Client: A phenylalanine on a helix, sitting right beside an arginine, catches my eye on this target, the HPt domain-containing protein from Marinoscillum. I have a nanobody modelled against that surface and want to know what makes it better or worse.
Target sequence: MANTGENFRTDIDRDYFKGILNAFVREMPEKLRFLALASRHGDFAEVGFIAHHIAARCEVIAANEISATARQLEVEANSHSSNVSHSVRSLVNDMQKFMQQMGYDMADQSHS
Starting nanobody: QVQLVETGGGLVQTGGSLRLSCKASGRTSSIYAVGWFRQAPGKERDFVAKIKILSGGATYADSVKGRFTISRDNASNMVYLLMNNLKPEDTAVYYCAAIDDTGTLGTEEEEFGYWGQGTQVTVSS

Predicted structure:
């Protein structure tokens, strides 16, 4: 028999996940700024470090497409690829779009 | 705006140790890296060490490698320089400096947009 009503675990899980998403949106801009700065300085080790941690944060919220982009950037940074600068700009742009869409989704849910 | 304040300078004998502290305040979330420079009388200001705030990655001048250790405590907005096996040539005013997220590309010293007042370290023979 299907569960026809909302239960305590479902309500708590929804609020908890919204809290995780809010923290993600709050914390990510700093990582993106430092990523761009590290890239401008040609600091491949720092780019790789930040990309690694961005990927991990994306995995926590199941943002797997952006996580994969960040993992690819980490590989490029570790190999000193000439593509790093372009890939950093692409990741920053993609993440900004993702966070904006996520903000719309969270606002819609707050009205339900 | 970032403000930096150094403490921990003083007089120490050759072979001794000293720990300098740099407290950051203001827009501390914008700090990319913190470094230490030193200036001996009649000499140009020299790079000593720097640390990237997010990763903790550290870089040292050749003259201090193995003797000095830079570290950070992000929760307290502190950066430390532990100086061991001090020599008379380490005598200088030590400056804490910071690179923020708007950092300027240029010579190493030019990248540091914020500077502390300096603290005197004197190593006696």
């Amino acid at each position: 028999m299907a569960n026809t009503g909302e239960n305590f675990r479902t309500d708590i899980d929804r609020d908890y996940f919204k809290g995780i998403l809010n923290a993600f949106v709050r914390e990510m801009p700093e990582k993106l700024r430092f990523l761009a700065l590290a890239s401008r300085h040609g600091d491949f080790a720092e780019v790789g470090f930040i990309a690694h941690h961005i990927a991990a944060r994306c995995e926590v919220i199941a943002a797997n497409e952006i996580s994969a982009t960040a993992r690819q950037l980490e590989v490029e940074a570790n190999s000193h690829s000439s593509n790093v600068s372009h890939s950093v700009r692409s990741l920053v742009n993609d993440m900004q779009k993702f966070m904006q869409q996520m903000g719309y989704d969270m606002a819609d849910q707050s009205h339900s | 705006q970032v403000q930096l304040v150094e403490t921990g300078g003083g007089l120490v004998q050759t072979g001794g140790s000293l720990r300098l502290s740099c407290k950051a305040s203001g827009r501390t979330s914008s700090i990319y890296a913190v470094g230490w420079f030193r200036q001996a009388p009649g000499k140009e200001r020299d790079f000593v060490a720097k640390i990237k705030i997010l990763s903790g990655g550290a870089t040292y001048a050749d003259s201090v490698k193995g003797r000095f250790t830079i570290s950070r405590d992000n929760a307290s907005n502190m950066v430390y320089l532990l100086m061991n096996n001090l020599k008379p040539e380490d005598t200088a005013v030590y400056y804490c400096a910071a690179i923020d997220d708007t950092g300027t590309l240029g010579t190493e010293e030019e990248e540091f947009g914020y500077w502390g007042q300096g603290t005197q370290v004197t190593v006696s023979s």
What does the site look like?

Consultant: The phenylalanine is Phe34 of the target. Around it on the helices lie Glu30, Arg33, Leu37, Ala38, Arg40, His41, Glu46, Phe49 and Ile50, with Asp43 on a loop. So the surface is greasy in the middle and charged at the edges. Structures and outcomes alike are computed here, not measured, and either may be wrong.

In the starting nanobody, numbered straight along its chain, Tyr32 of CDR1 lies against Phe34, Leu37, Ala38 and Glu46 and hydrogen-bonds to Asp43. From CDR2, Lys52 pairs with Asp43, Leu54 touches Phe34 and Ile50, and Ser55 hydrogen-bonds to Glu46 and rests on Phe49. From CDR3, Asp101 forms a salt bridge with Arg33, Leu105 covers Arg40 and His41, and Glu111 hydrogen-bonds to His41.

Client: Start with CDR3. What does D101Y do, trading a small acid for a large aromatic ring?

Consultant: The mutant comes out behind in the prediction, so the starting design stays the best so far. Asp101 touches Arg33 and Phe34 and pairs with Arg33. Tyr101 still touches both and reaches Glu30, while the nanobody's Leu105 gains Leu37, but the salt bridge is gone. The ring's bulk may suit this spot poorly, since the added contacts don't pay off.

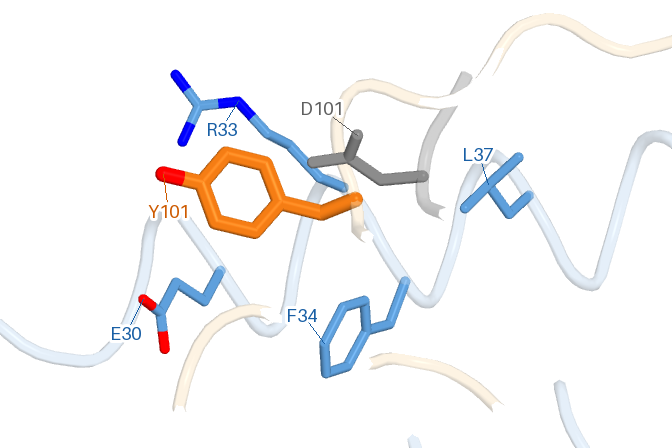
D101Y in close-up, with the old side chain gray, the new one orange and target residues Glu30, Arg33, Phe34 and Leu37 blue. In every panel, a dashed line is a polar contact in that particular model; the text goes by what most predictions agree on, which may be fewer bonds.

Client: And Y32W in CDR1, one aromatic for a bigger one?

Consultant: Y32W is predicted to diminish binding, and the starting design is kept. Trp32 holds on to Phe34 and Leu37 of the target and adds His41, but gives up Ala38, Glu46 and the hydrogen bond to Asp43. Nearby, Thr104 gains His41 while Glu111 loses it. A likely reason is that the larger ring system cannot settle where tyrosine does.

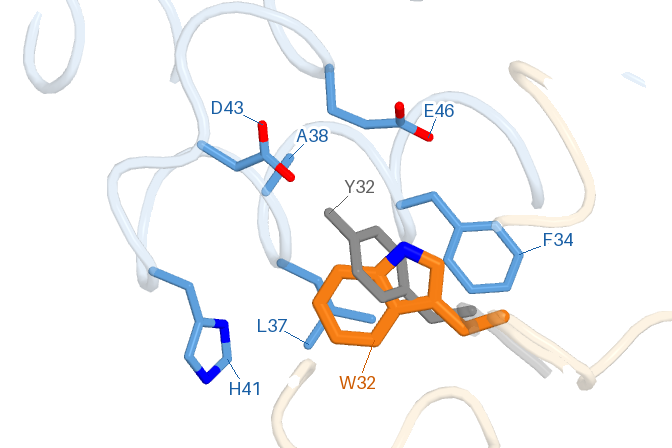
Y32W in close-up, with target residues Phe34, Leu37, Ala38, His41, Asp43 and Glu46.

Client: What about S29T, also in CDR1, which adds only a methyl group?

Consultant: That mutation is predicted to be neutral, and it is not carried forward. Ser29 sits at the rim, only grazing Glu30, Arg33 and Phe34 of the target; Thr29 grazes Glu30 and Phe34. With so little contact on either side of the change, a small difference in size probably has little to act on.

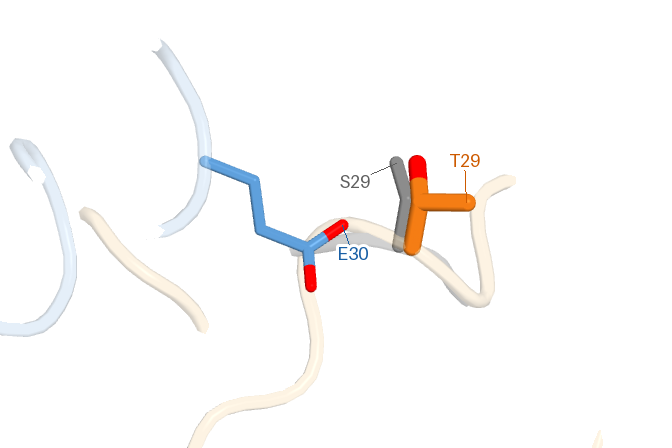
S29T in close-up, with target residue Glu30.

Client: Back to position 101, then. What does D101S do to the starting design?

Consultant: D101S is predicted to boost binding and becomes the best design so far. Ser101 gives up the salt bridge with Arg33 but still touches Arg33 and Phe34, and it gains a hydrogen bond to the target's Glu30. The nanobody's Arg27 now pairs with Glu30 too, while Leu54 lets go of Phe34. A small, uncharged, polar side chain plausibly sits more easily beside Glu30 than an acid does.

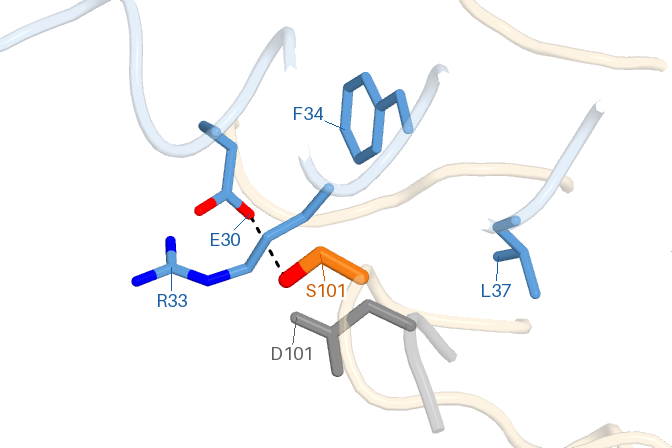
D101S in close-up, with target residues Glu30, Arg33, Phe34 and Leu37.

Client: With Ser101 in place, how does L54R fare in CDR2, a greasy side chain swapped for a long, charged one?

Consultant: It is predicted to destabilize the complex badly, so the D101S design stands. Leu54 rests on the target's Phe49; Arg54 touches Phe49 and Phe34 as well. Arg27 also moves out of range of its like-charged neighbour Arg33. The contacts therefore don't explain the drop, though placing a charge against greasy rings may well carry a cost.

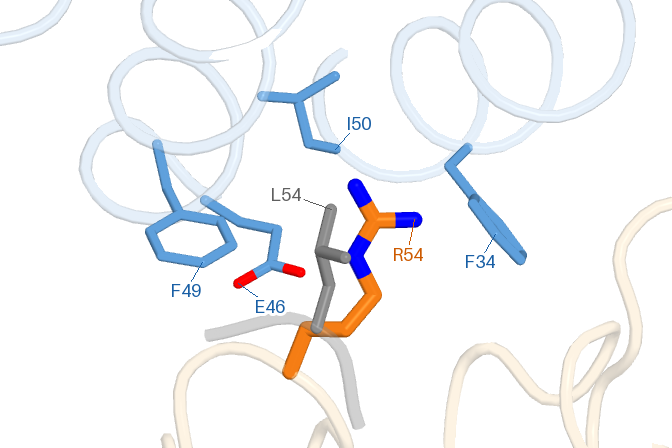
L54R in close-up, with target residues Phe34, Glu46, Phe49 and Ile50.

Client: Does S101R do anything useful, given that the site has acids as well as bases?

Consultant: The mutant comes out far behind in the prediction, and Ser101 is retained. The whole nanobody shifts on the target. Arg101 merely grazes Leu37 and His41, losing Ser101's hydrogen bond to Glu30 and its contacts with Arg33 and Phe34. Arg27's salt bridge with Glu30 goes as well. Tyr32 regains its bond to Asp43, and Leu54 trades Phe49 for Phe34 and Ile50, without rescuing the result. A long, positive side chain is probably unwelcome near Arg33.

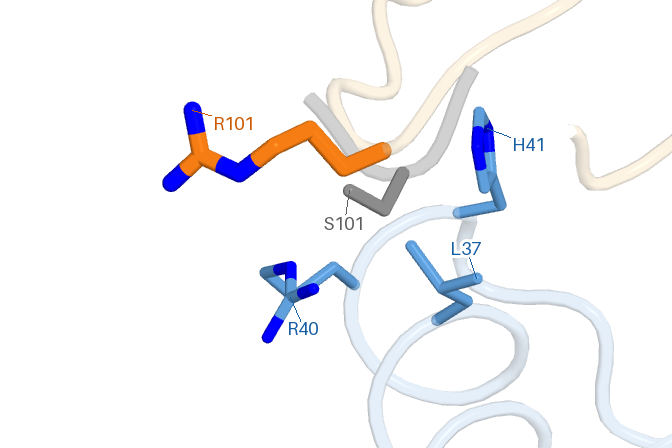
S101R, with the previous binder laid onto the new pose and target residues Leu37, Arg40 and His41 drawn.

Client: Y32W again, but now in the D101S design?

Consultant: Here Y32W is predicted to be strongly deleterious, and Tyr32 remains. In this design Tyr32 touches Phe34, Leu37, Ala38 and Glu46, with no bond to Asp43 to lose. Trp32 keeps the greasy contacts and adds His41, but drops Glu46. Losing Glu46 is common to both tryptophan mutants, which again fits a side chain too large for its place.

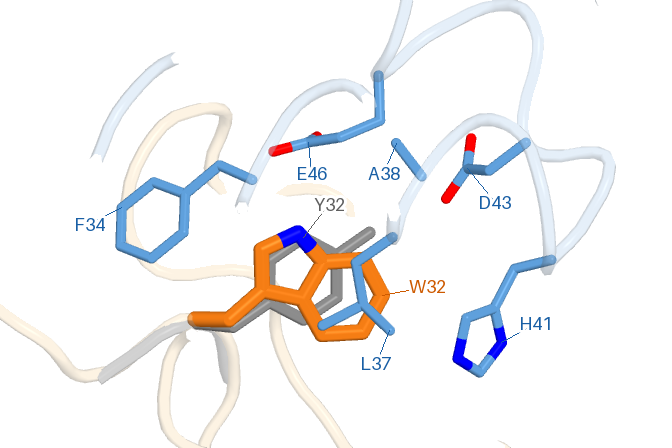
Y32W in the D101S design, with target residues Phe34, Leu37, Ala38, His41, Asp43 and Glu46.

Client: If arginine is one test of charge at 101, what about S101K?

Consultant: A large loss again: S101K is predicted to diminish binding severely, leaving the D101S design in front. Lys101 ends up near Arg33 of the target, positive facing positive, and Ser101's hydrogen bond to Glu30 disappears. So do Arg27's salt bridge with Glu30 and Glu111's bond to His41. Leu54 gains Phe34, and the backbone of Gly103 bonds to His41. Charge repulsion from Arg33 is the plain suspect.

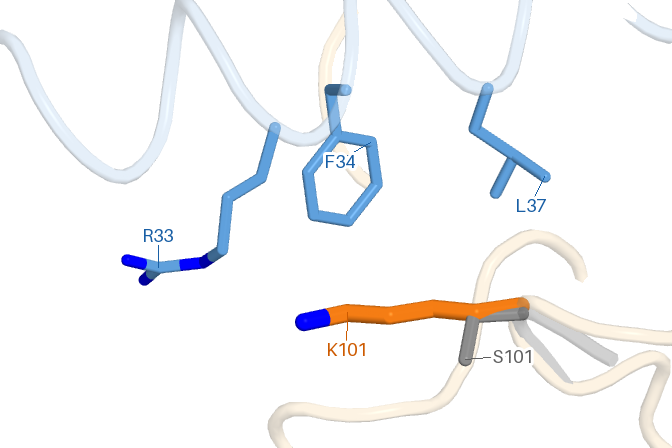
S101K, with the previous binder laid onto the new pose and target residues Arg33, Phe34 and Leu37 drawn.

Client: Now I99E, also in CDR3, an acid in place of a greasy side chain?

Consultant: I99E comes out ahead in the prediction, so the best design so far now carries D101S plus I99E. Ile99 only brushes Leu37 of the target. Glu99 rests firmly on Leu37 and hydrogen-bonds to His41, and Tyr32 gains contact with His41 as well. In exchange, Glu111 loses its hydrogen bond to His41, though it still touches it, and Arg27 loses its salt bridge with Glu30. Isoleucine has no side-chain group to bond with a histidine; glutamate does, which may be the gain.

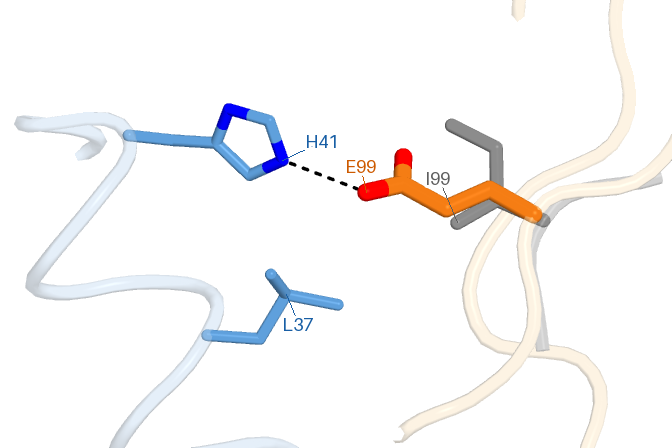
I99E in close-up, with target residues Leu37 and His41.

Client: In that design, what happens with Y32G, which removes the side chain altogether?

Consultant: Y32G is predicted to be highly deleterious, and the best design is unchanged. Tyr32 lies against Phe34, Leu37, Ala38, His41 and Glu46 of the target. With Gly32 the model no longer settles on a trustworthy way of docking, so there are no new contacts to read. Glycine offers nothing to cover that greasy patch, a likely reason for the fall.

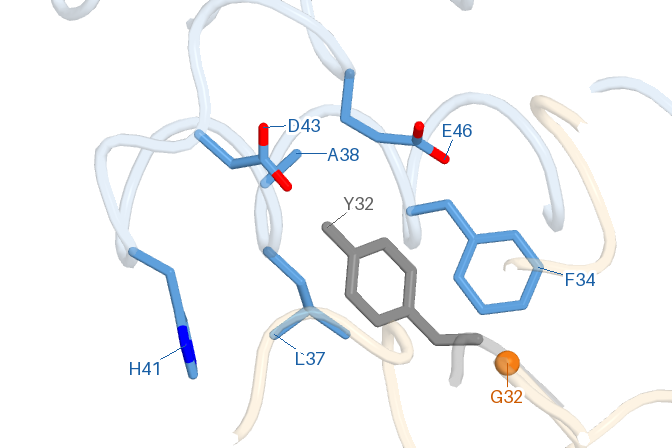
Y32G in close-up, with target residues Phe34, Leu37, Ala38, His41, Asp43 and Glu46.

Client: And Y32R, which keeps the length but brings a charge?

Consultant: It is predicted to destabilize the complex, again by a wide margin, so Tyr32 stays. The same contacts with Phe34, Leu37, Ala38, His41 and Glu46 are at stake, and the docking of the Arg32 mutant is too uncertain to interpret. An arginine could in principle suit Glu46, but it is a poor stand-in for an aromatic ring over Phe34 and Leu37.

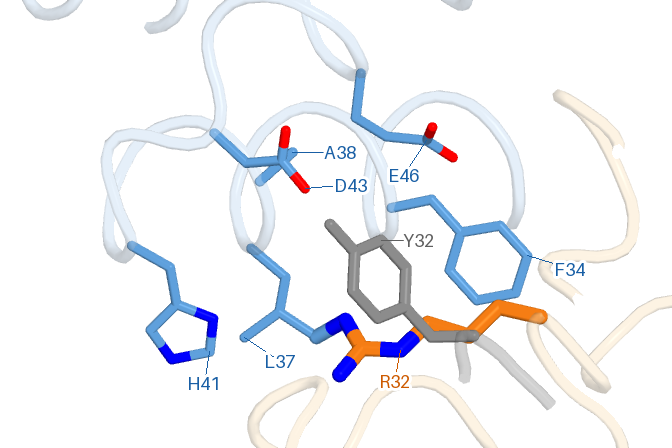
Y32R in close-up, with target residues Phe34, Leu37, Ala38, His41, Asp43 and Glu46.

Client: Does Glu99 change the picture for S101K?

Consultant: No; the mutant still falls far behind in the prediction, and Ser101 is kept. Ser101 bonds to Glu30 and touches Arg33 and Phe34 of the target. Lys101 leaves no reliable docking to examine, so what replaces those contacts is unknown. A positive charge near Arg33 remains the reasonable inference.

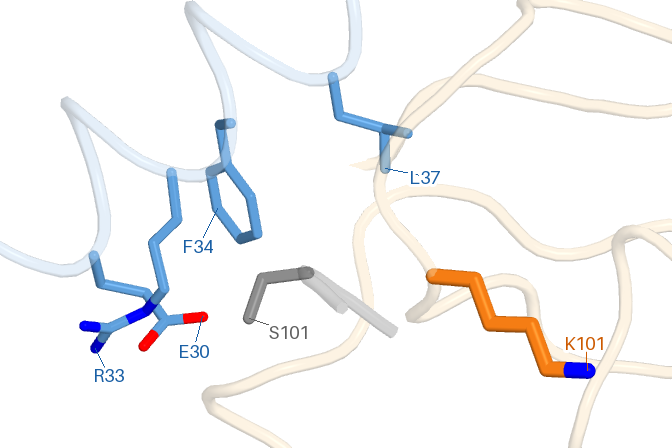
S101K, laid onto the earlier design's pose, with target residues Glu30, Arg33, Phe34 and Leu37.

Client: Turn to CDR2. What does S55G do, stripping the side chain from a small residue?

Consultant: S55G is predicted to diminish binding greatly, and the best design so far holds. Ser55 hydrogen-bonds to the target's Glu46 and touches Phe49. Gly55 still bonds to Glu46 through its backbone but loses Phe49, and Glu111 loses its contact with His41. Small as it is, the serine side chain seems to do work that the backbone alone cannot.

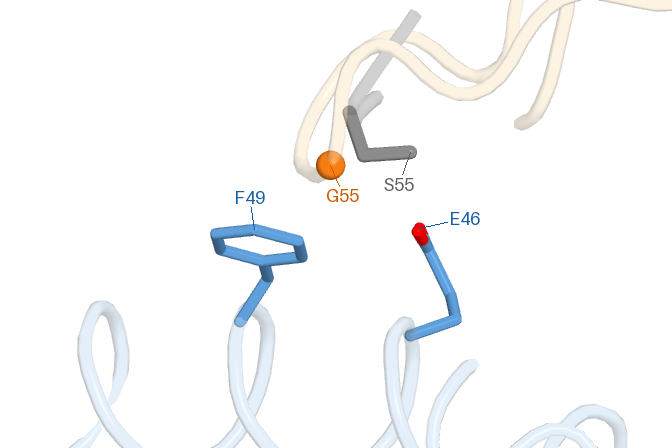
S55G in close-up, with target residues Glu46 and Phe49.

Client: And S55Q, longer but still polar and uncharged?

Consultant: Binding is predicted to suffer heavily, so Ser55 remains. The bond to Glu46 and the contact with Phe49 are what serine provides; for Gln55 the model gives no dependable placement. Glutamine can also hydrogen-bond, so its extra length is the likelier problem.

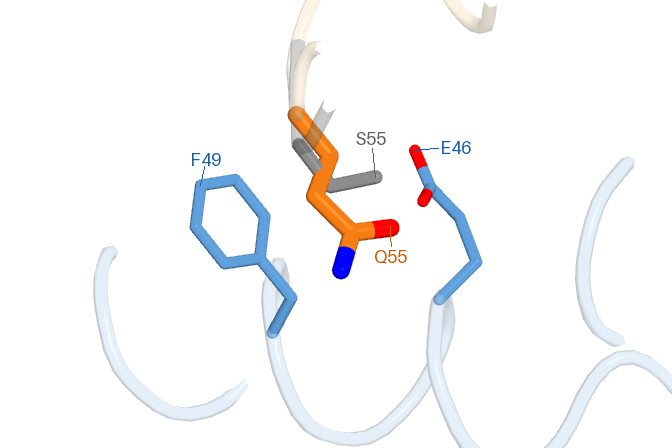
S55Q in close-up, with target residues Glu46 and Phe49.

Client: How about L54V, greasy for greasy but shorter?

Consultant: The mutant comes out behind in the prediction, and Leu54 is kept. Leu54 touches Phe49 of the target; Val54 touches Phe49 and Phe34. The contact list gives no reason for the loss. Valine's smaller greasy surface may simply fill the space less well.

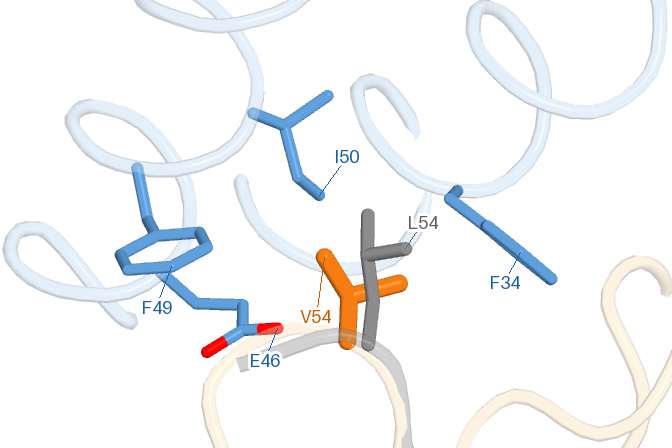
L54V in close-up, with target residues Phe34, Glu46, Phe49 and Ile50.

Client: Would S55R, a positive charge near Glu46, behave differently?

Consultant: S55R is predicted to be deleterious, and the best design does not change. Arg55 lies on Ala45, Glu46 and Phe49 of the target, more surface than serine covers, yet Ser55's hydrogen bond to Glu46 is gone and no salt bridge replaces it. The long side chain is probably too big to sit as serine does.

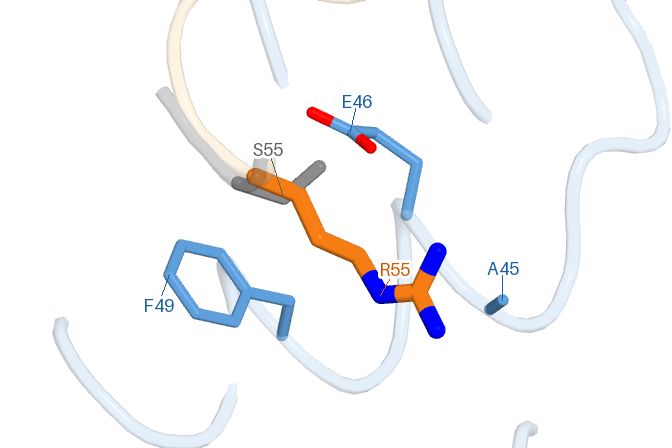
S55R in close-up, with target residues Ala45, Glu46 and Phe49.

Client: What does E99P do to the acid in CDR3?

Consultant: E99P is predicted to destabilize the complex severely, so Glu99 stays. The nanobody shifts, and Pro99 only skims His41, without Glu99's hydrogen bond or its contact with Leu37. Tyr32 swaps Phe34 for Asp43, Leu54 leaves Phe49, and Ser101 loses its bond to Glu30, while Ile53 picks up Phe34. Proline cannot replace the acid's polar bond, and its rigidity may also disturb the loop.

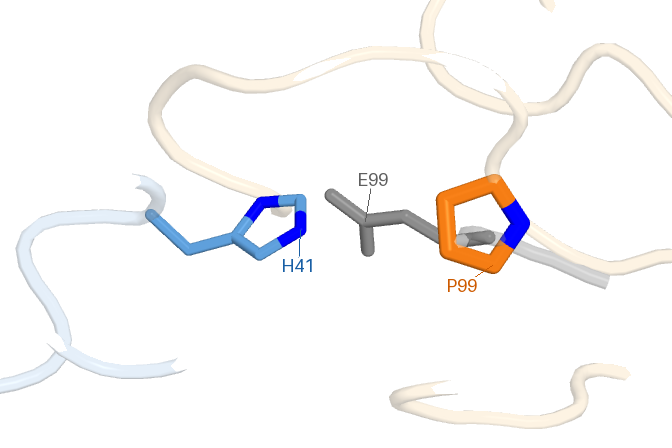
E99P, with the previous binder laid onto the new pose and target residue His41 drawn.

Client: And S55N, only modestly larger than serine?

Consultant: S55N falls far behind in the prediction, and the best design so far is again retained. Ser55's bond to Glu46 and contact with Phe49 are at risk, but Asn55 yields no docking firm enough to show what becomes of them. Asparagine is polar too, so even modest extra size may be too much here.

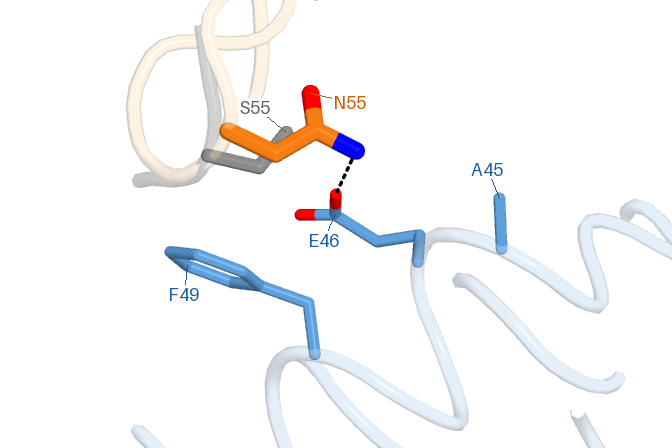
S55N in close-up, with target residues Ala45, Glu46 and Phe49.

Client: Which design stands at the end, and what does this target want from a binder?

Consultant: The overall best is the starting nanobody with D101S + I99E, predicted to bind far better than the start.
Final design: QVQLVETGGGLVQTGGSLRLSCKASGRTSSIYAVGWFRQAPGKERDFVAKIKILSGGATYADSVKGRFTISRDNASNMVYLLMNNLKPEDTAVYYCAAEDSTGTLGTEEEEFGYWGQGTQVTVSS

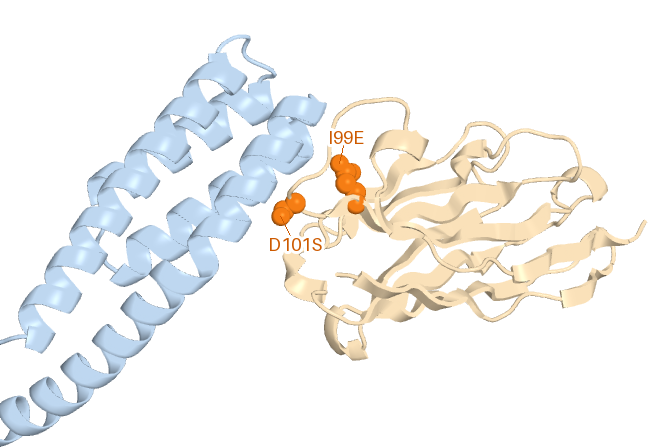
The whole final complex, target pale blue and binder pale orange, with the side chains that differ from the start as orange spheres.

The predictions favor a tyrosine at 32, over Phe34, Leu37 and Ala38 of the target and within reach of His41 and Glu46. Tryptophan, glycine and arginine all fare worse there, so an aromatic ring alone is not enough; its size appears to matter.

At 101 they favor a small, neutral, polar side chain that can bond to Glu30. Serine beats aspartate, so the salt bridge with Arg33 is not essential, while lysine and arginine are best avoided beside that arginine. At 99, an acid that reaches His41 and rests on Leu37 is preferred to isoleucine or proline.

In CDR2, serine at 55 is favored for bonding to Glu46 and touching Phe49; glycine and every larger replacement tried lose ground. Leucine at 54 is favored against Phe49, over both a shorter greasy side chain and a charged one, though the contacts don't show why.

Lys52 pairing with Asp43, and Leu105 and Glu111 against His41, also belong to the final modelled interface. No mutation tests them, so their importance remains open. The broader lesson is that extra contacts do not guarantee a better prediction: several losing mutants touch more of the target at the mutated position.